# Single swaps in a minibinder against a RelE/ParE family toxin

The target was a type II toxin-antitoxin system RelE/ParE family toxin from Verrucomicrobiota: MTVVYHPDFAADVRRFASQYGTISVRLDHRFRLEVDEAIAVIKDNPTSAGHFLNTGSLVLREVRRRNLYIFPFFVLYGLTETHLVFGSLIPSASDPLTWLNRFSDATGS

The starting design was an 80-residue minibinder: MSLIDEMVMQLKKKAKIMKKDPKFRKRAKAIEKKLKPIIKEVEANRKAKGGKATQAMEKKVARLLFQFVQLMKDYRKANQ

Structure prediction before any mutation:
């Protein structure tokens, strides 16, 4: 399975980790660690690592989200038969459906 | 110092600074009000469990930290 990271996914991580870093460097590090751990768990078992998200789309049938450990964020990722796509790191209060266009761009379909 | 102790310390410190600014005082006080019962929970856990934080306690503080990050972003922008 090919692993793809949307360019804005890395930007999301840098932006939010940096915001926590203005409070303390330790929080920046812990945030990045939680993201890395979530990515590793998702890569290891993509179909069970996250909760299914009902998109209402016939095209985007397999989108999932995985919460970070303590921070109120989740990793939004998509699956096809051939690709695992990391689309967004977003606050838990945000509507994940507003980010679905990241999966169309990232798969290059 | 444990991660939860650092999170609590930073929240207290930053909120105290922001309370001095009338534009942010109400929002900073709201964060302090939410932090107070969490501090009591952390101290009670330390007595009962030897000071090791639970995931649930860390999540509560981290959620409050997220609200604070947004406040601090606004504060820095207003004071540039």
């Amino acid at each position: 399975m090919t692993v793809v990271y949307h360019p804005d996914f890395a930007a999301d991580v840098r932006r939010f980790a940096s915001q926590y870093g203005t409070i303390s460097v330790r929080l920046d590090h812990r945030f990045r660690l939680e993201v890395d751990e979530a990515i590793a768990v998702i890569k290891d078992n993509p179909t069970s690592a996250g909760h299914f998200l009902n998109t209402g789309s016939l095209v985007l049938r397999e989108v999932r989200r995985r919460n970070l450990y303590i921070f109120p964020f989740f990793v939004l990722y998509g699956l096809t038969e051939t690709h695992l796509v990391f689309g967004s790191l977003i606050p838990s209060a945000s509507d994940p459906l507003t980010w679905l266009n990241r999966f169309s761009d990232a798969t290059g379909s | 110092m444990s991660l939860i102790d650092e999170m609590v310390m930073q929240l207290k410190k930053k909120a105290k600074i922001m309370k001095k600014d009338p534009k942010f005082r109400k929002r900073a006080k709201a964060i302090e009000k939410k932090l107070k019962p969490i501090i009591k929970e952390v101290e009670a856990n330390r007595k009962a469990k030897g000071g090791k934080a639970t995931q649930a306690m860390e999540k509560k503080v981290a959620r409050l930290l997220f609200q604070f990050v947004q406040l601090m972003k606004d504060y820095r922008k207003a004071n540039q």

The site included a helical stretch of the target, where hydrophobic Y20, I23 and L27 lay among polar Q19, S24, R26 and R30. Beside it were the target's loop from L68 to P72 and its strand residues F73 and P91. Binder helix 1 ran along the helical stretch, while helix 3 reached both regions.

All structures and binding effects here were computational predictions, with no experimental measurements behind them. Each mutant was compared with the baseline, meaning the best design up to that point.

## L65->I

L65->I made the binder less sticky toward the target in the prediction. Both side chains at this helix 3 position touched target L27, but the mutant bound in a different pose. Isoleucine branches next to the backbone, which may have suited the helix or the local packing less well.

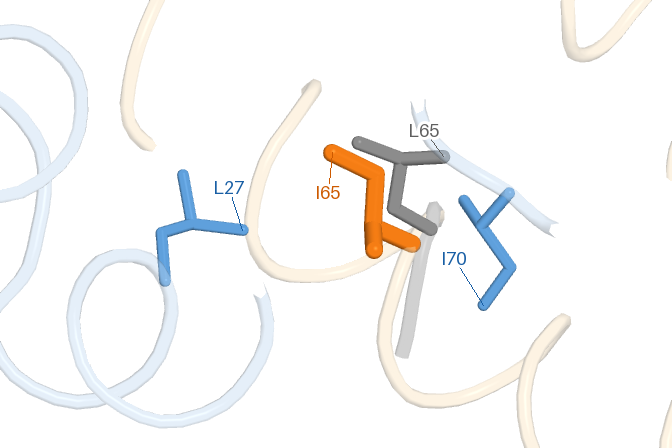
L65->I near target L27 and I70, with the old binder laid onto the new pose, the old side chain gray, the new one orange and target residues blue. Throughout, dashed lines are the polar contacts of just the one model drawn; the text goes by what most predictions agree on, which may be fewer bonds.

## F68->W

Predicted binding deteriorated after F68->W. Either ring on helix 3 rested against target I23, but binder Q55 lost its hydrogen bond to the backbone of target Y69. The larger indole found no new partner and may have nudged the helix out of place.

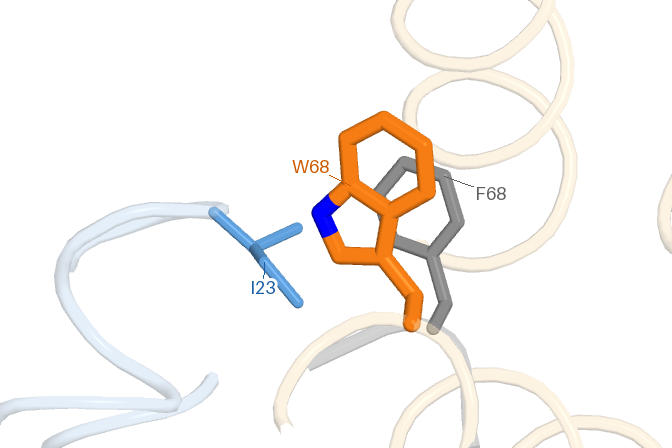
F68->W beside target I23.

## F66->I

The calculations indicated that F66->I disfavored complex formation. Binder F66, on helix 3, lay against target P72, F73 and P91, whereas isoleucine no longer reached P91. The hydrogen bond from binder Q55 also disappeared. A broad, flat ring probably covered this patch better than a short, branched chain.

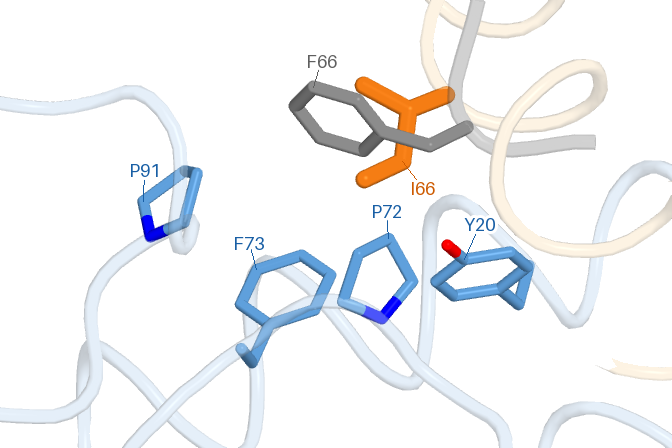
F66->I with target Y20, P72, F73 and P91.

## L65->M

L65->M left the modelled binder with a weaker hold on the target. Methionine kept the contact with target L27 and added I23, so the contacts alone did not explain the decline. One possible cost was fixing a more flexible side chain in place.

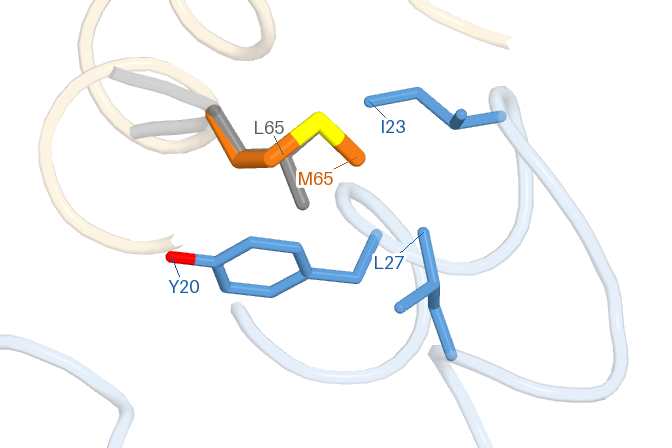
L65->M with target Y20, I23 and L27.

## K20->A

Computed binding remained comparable after K20->A, and the swap was not kept. Neither residue at this helix 1 position made lasting contact with the target, which probably explained the tolerance. Binder Q10 picked up a contact with target S24, to no evident benefit.

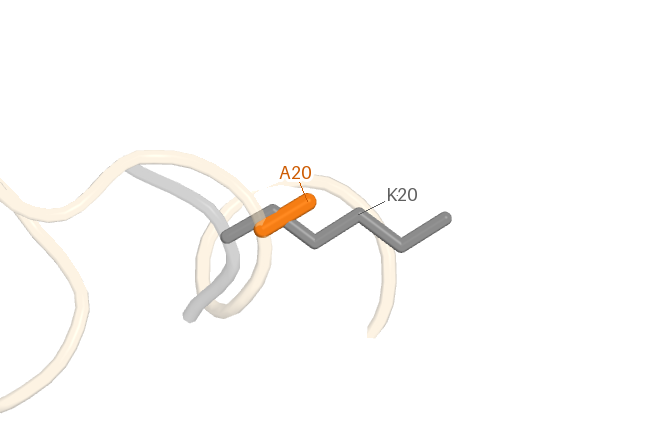
K20->A, with no target residue close enough to be drawn.

## A62->N

According to the calculations, A62->N worked against complex formation. Like alanine, asparagine on helix 3 touched target I70 and F71. However, binder Q55 lost its hydrogen bond to target Y69, and binder K59 came away from target I70. A larger, polar group probably fitted poorly against this hydrophobic part of the loop.

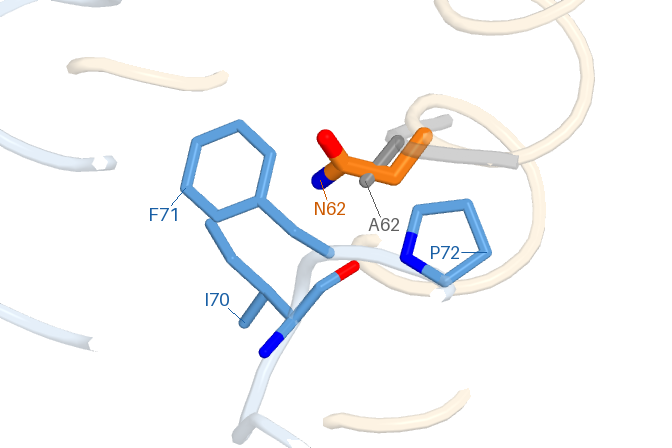
A62->N with target I70, F71 and P72.

## E6->D

E6->D rendered the binder less sticky in the model. On helix 1, glutamate had formed a hydrogen bond with target S24 and a salt bridge with target R26. Aspartate kept the former but lost the latter, and the binder Q55 hydrogen bond went too. Since the charge was unchanged, shorter reach was the likely problem.

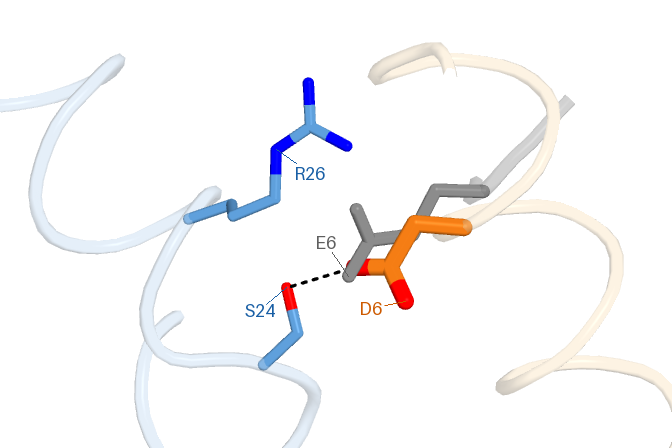
E6->D with target S24 and R26.

## Q70->S

Predicted binding stayed about level after Q70->S, so the baseline was unchanged. This helix 3 glutamine had only grazed target Q19, and serine made no consistent contact. There was apparently little to lose here in this background.

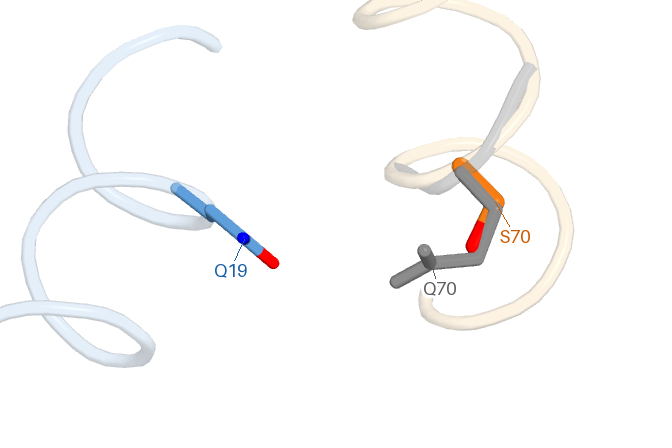
Q70->S near target Q19.

## F66->D

The calculations showed F66->D strongly disfavoring complex formation. The binder adopted another pose, in which residue 66 left target P72, F73 and P91 and formed salt bridges with target R26 and R30. Burying a carboxylate on a nonpolar patch is costly, which could explain the move. The new charge pairs evidently did not make up for the original fit.

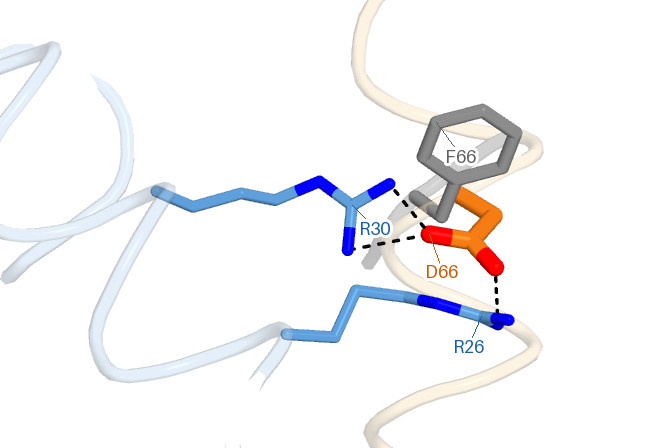
F66->D with target R26 and R30, the old binder laid onto the new pose.

## E6->W

E6->W loosened the binder's predicted grip. Tryptophan leaned on target R26 but made neither the salt bridge to it nor the hydrogen bond to target S24. Extra bulk seemed a poor substitute for those polar interactions.

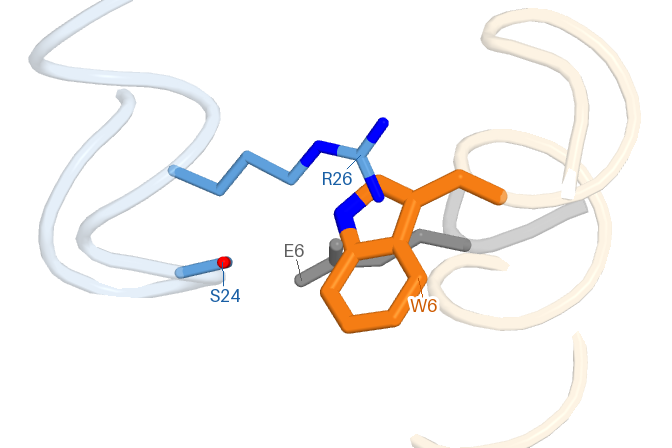
E6->W with target S24 and R26.

## K59->R

Modelled binding improved after K59->R, and this mutant became the baseline. Lysine on helix 3 had simply rested against target I70. Arginine kept that contact and added hydrogen bonds to the backbone of target L68 and Y69. Its guanidinium group can donate to neighboring carbonyls at once, a plausible advantage along an exposed loop.

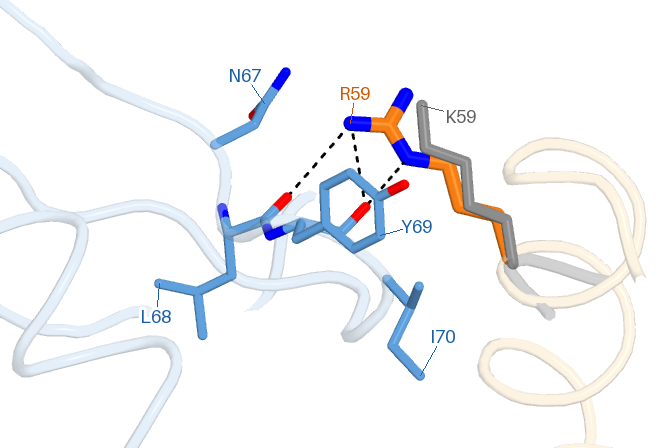
K59->R with target N67, L68, Y69 and I70.

## E58->Q

The calculations indicated that E58->Q favored complex formation, and it was carried forward with K59->R. Both residues at this helix 3 position touched target I70. Elsewhere, binder L3 lost contact with target R26, and binder M7 with target L27 and I70, so the contacts did not account for the gain. A neutral amide may have been easier than a carboxylate to place beside hydrophobic I70.

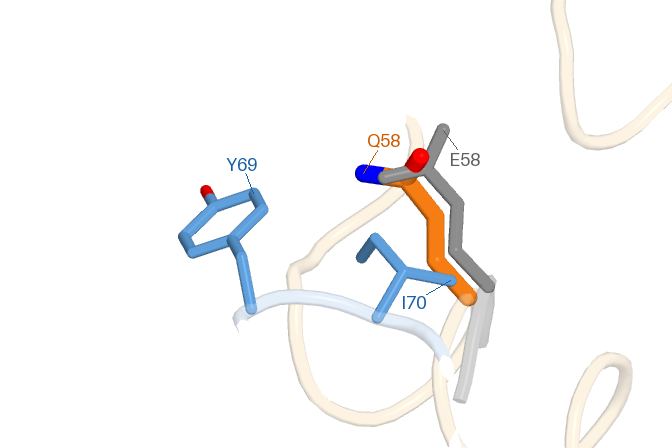
E58->Q with target Y69 and I70.

## F66->Y

F66->Y made the binder no more or less sticky in the prediction, and phenylalanine stayed. Tyrosine covered the same target residues, P72, F73 and P91, while binder E6 gained a contact with target L27. The shared aromatic ring appeared to do the work, with the hydroxyl merely tolerated.

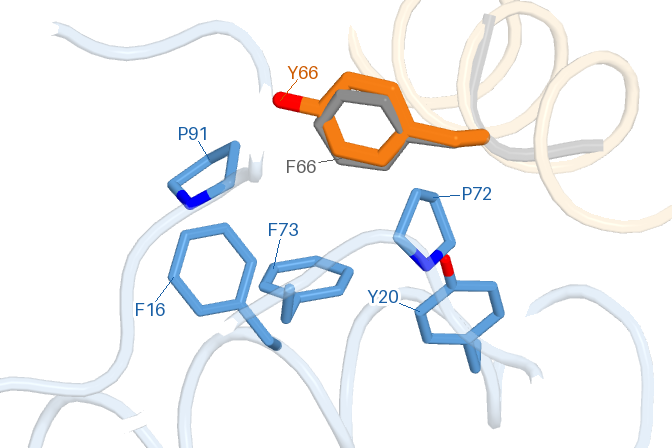
F66->Y with target F16, Y20, P72, F73 and P91.

## M72->Y

Computed binding improved after M72->Y, which joined E58->Q/K59->R in the baseline. Methionine on helix 3 had made no persistent contact, whereas tyrosine lay against target T22 and I23. Helix 1 gained contacts too: binder L3 with target F71, binder E6 with target L27, and binder Q10 with target S24. The ring probably extended the interface and may have helped seat the other helix.

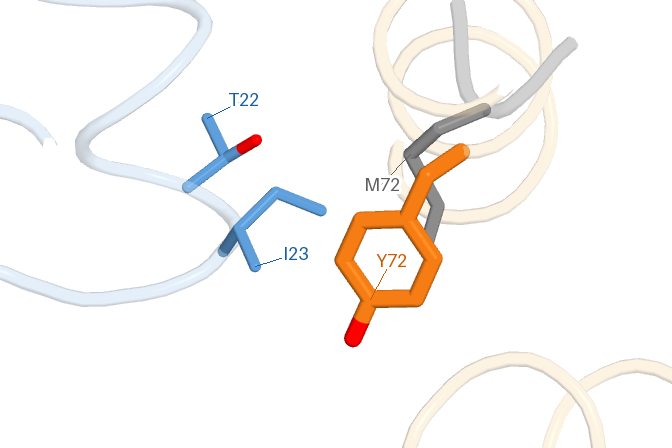
M72->Y with target T22 and I23.

## M1->L

In the calculations, M1->L was neutral toward complex formation, and it was not retained. Binder M1, in the N-terminal loop, had used its backbone to hydrogen-bond to target R26. Leucine only brushed target R26 and R30, suggesting that this bond at the chain end contributed little.

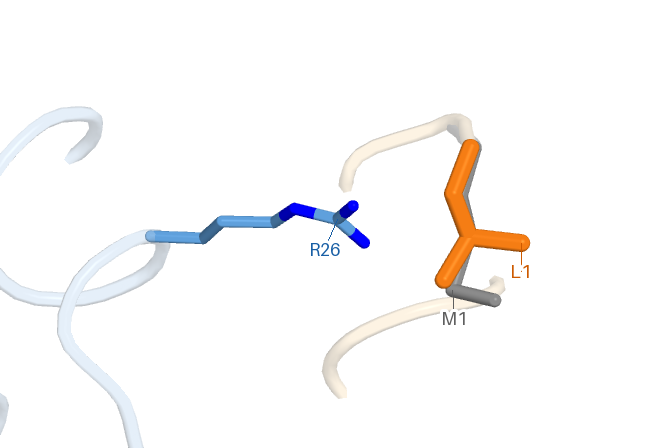
M1->L near target R26.

## F66->M

F66->M reduced the binder's predicted stickiness. Methionine still reached target P72, F73 and P91, but binder L3 lost contact with target I70 and F71, and binder Q10 with target L27. A flexible chain may have positioned the binder less firmly than a ring, even while touching the same partners.

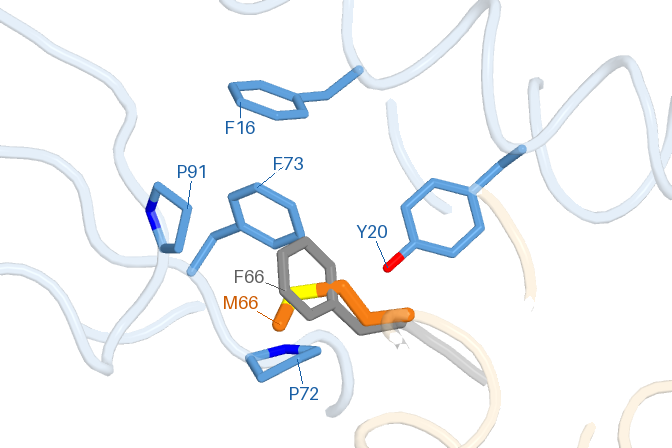
F66->M with target F16, Y20, P72, F73 and P91.

## R59->K

Predicted binding remained comparable after R59->K, and the baseline kept arginine. Returning to lysine removed the hydrogen bonds to the backbone of target L68 and Y69 while preserving contact with target I70. The contacts did not explain why arginine had helped earlier yet was dispensable here. Its bonds may have mattered less with binder Q58 and Y72 present.

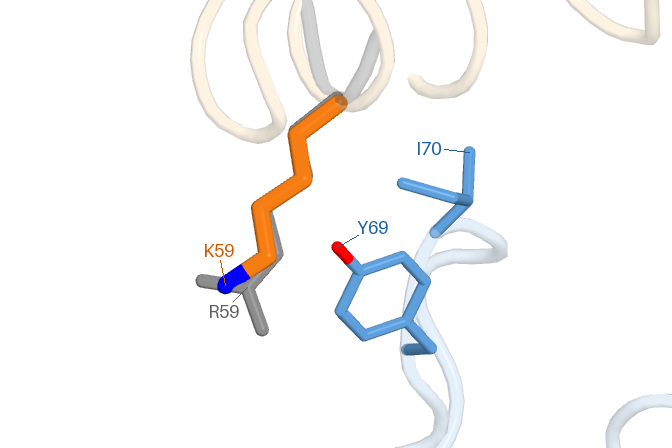
R59->K with target Y69 and I70, the old binder laid onto the new pose.

## E6->L

The calculations indicated that E6->L strongly disfavored complex formation. In this baseline, glutamate hydrogen-bonded to target S24 and lay against target R26 and L27. With leucine the binder sat differently, and residue 6 only skimmed target P72 and P91. Losing a polar anchor may have let helix 1 leave its place.

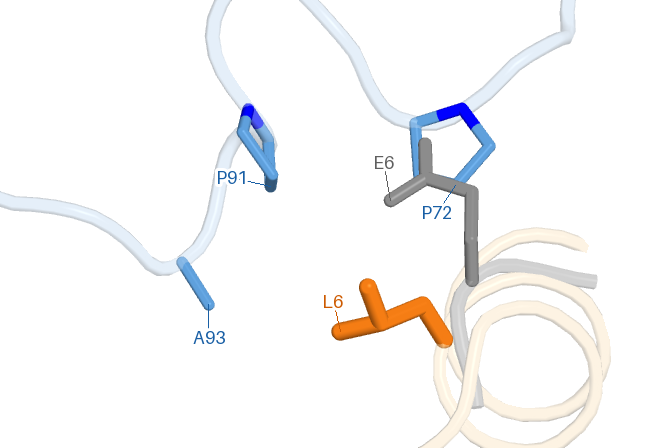
E6->L with target P72, P91 and A93, the old binder laid onto the new pose.

## E58->Q/K59->R/M72->Y

The best design overall carried E58->Q/K59->R/M72->Y: MSLIDEMVMQLKKKAKIMKKDPKFRKRAKAIEKKLKPIIKEVEANRKAKGGKATQAMQRKVARLLFQFVQLYKDYRKANQ

Its predicted binding was far better than that of the starting design, and its interface was modelled with confidence. Several unchanged residues also took part. Binder K14 hydrogen-bonded to the backbone of target I23, binder R63 touched target P72, and binder Q70 and K73 engaged target Q19.

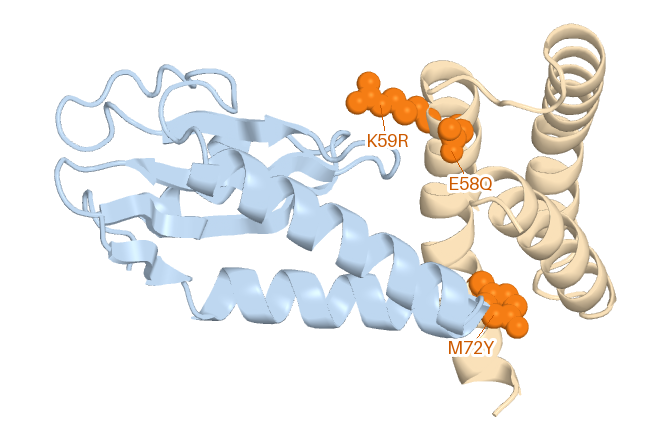
The whole final complex, with the target pale blue, the binder pale orange and the side chains changed by E58->Q/K59->R/M72->Y as orange spheres.

## What this target wanted from a binder

The predictions favored a closely fitted, largely hydrophobic face on binder helix 3. That meant phenylalanine or tyrosine at 66 against target P72, F73 and P91, and a small alanine at 62 against target I70. Along the target's helical stretch, they favored leucine at binder position 65, phenylalanine at 68 and tyrosine at 72.

Around that face, they preferred glutamate at binder position 6, within reach of target S24 and R26, and neutral glutamine at 58 beside target I70. Arginine at binder position 59 could hydrogen-bond to the target's loop backbone, although its advantage over lysine appeared in only one background. Binder positions 1, 20 and 70 tolerated the single swap tried at each.

The predictions argued against giving up the ring at binder position 66, shortening residue 6 or making it hydrophobic, and using asparagine at 62, isoleucine or methionine at 65, or tryptophan at 68. The swaps most worth avoiding were F66->D and E6->L, each of which changed the pose and sharply weakened predicted binding.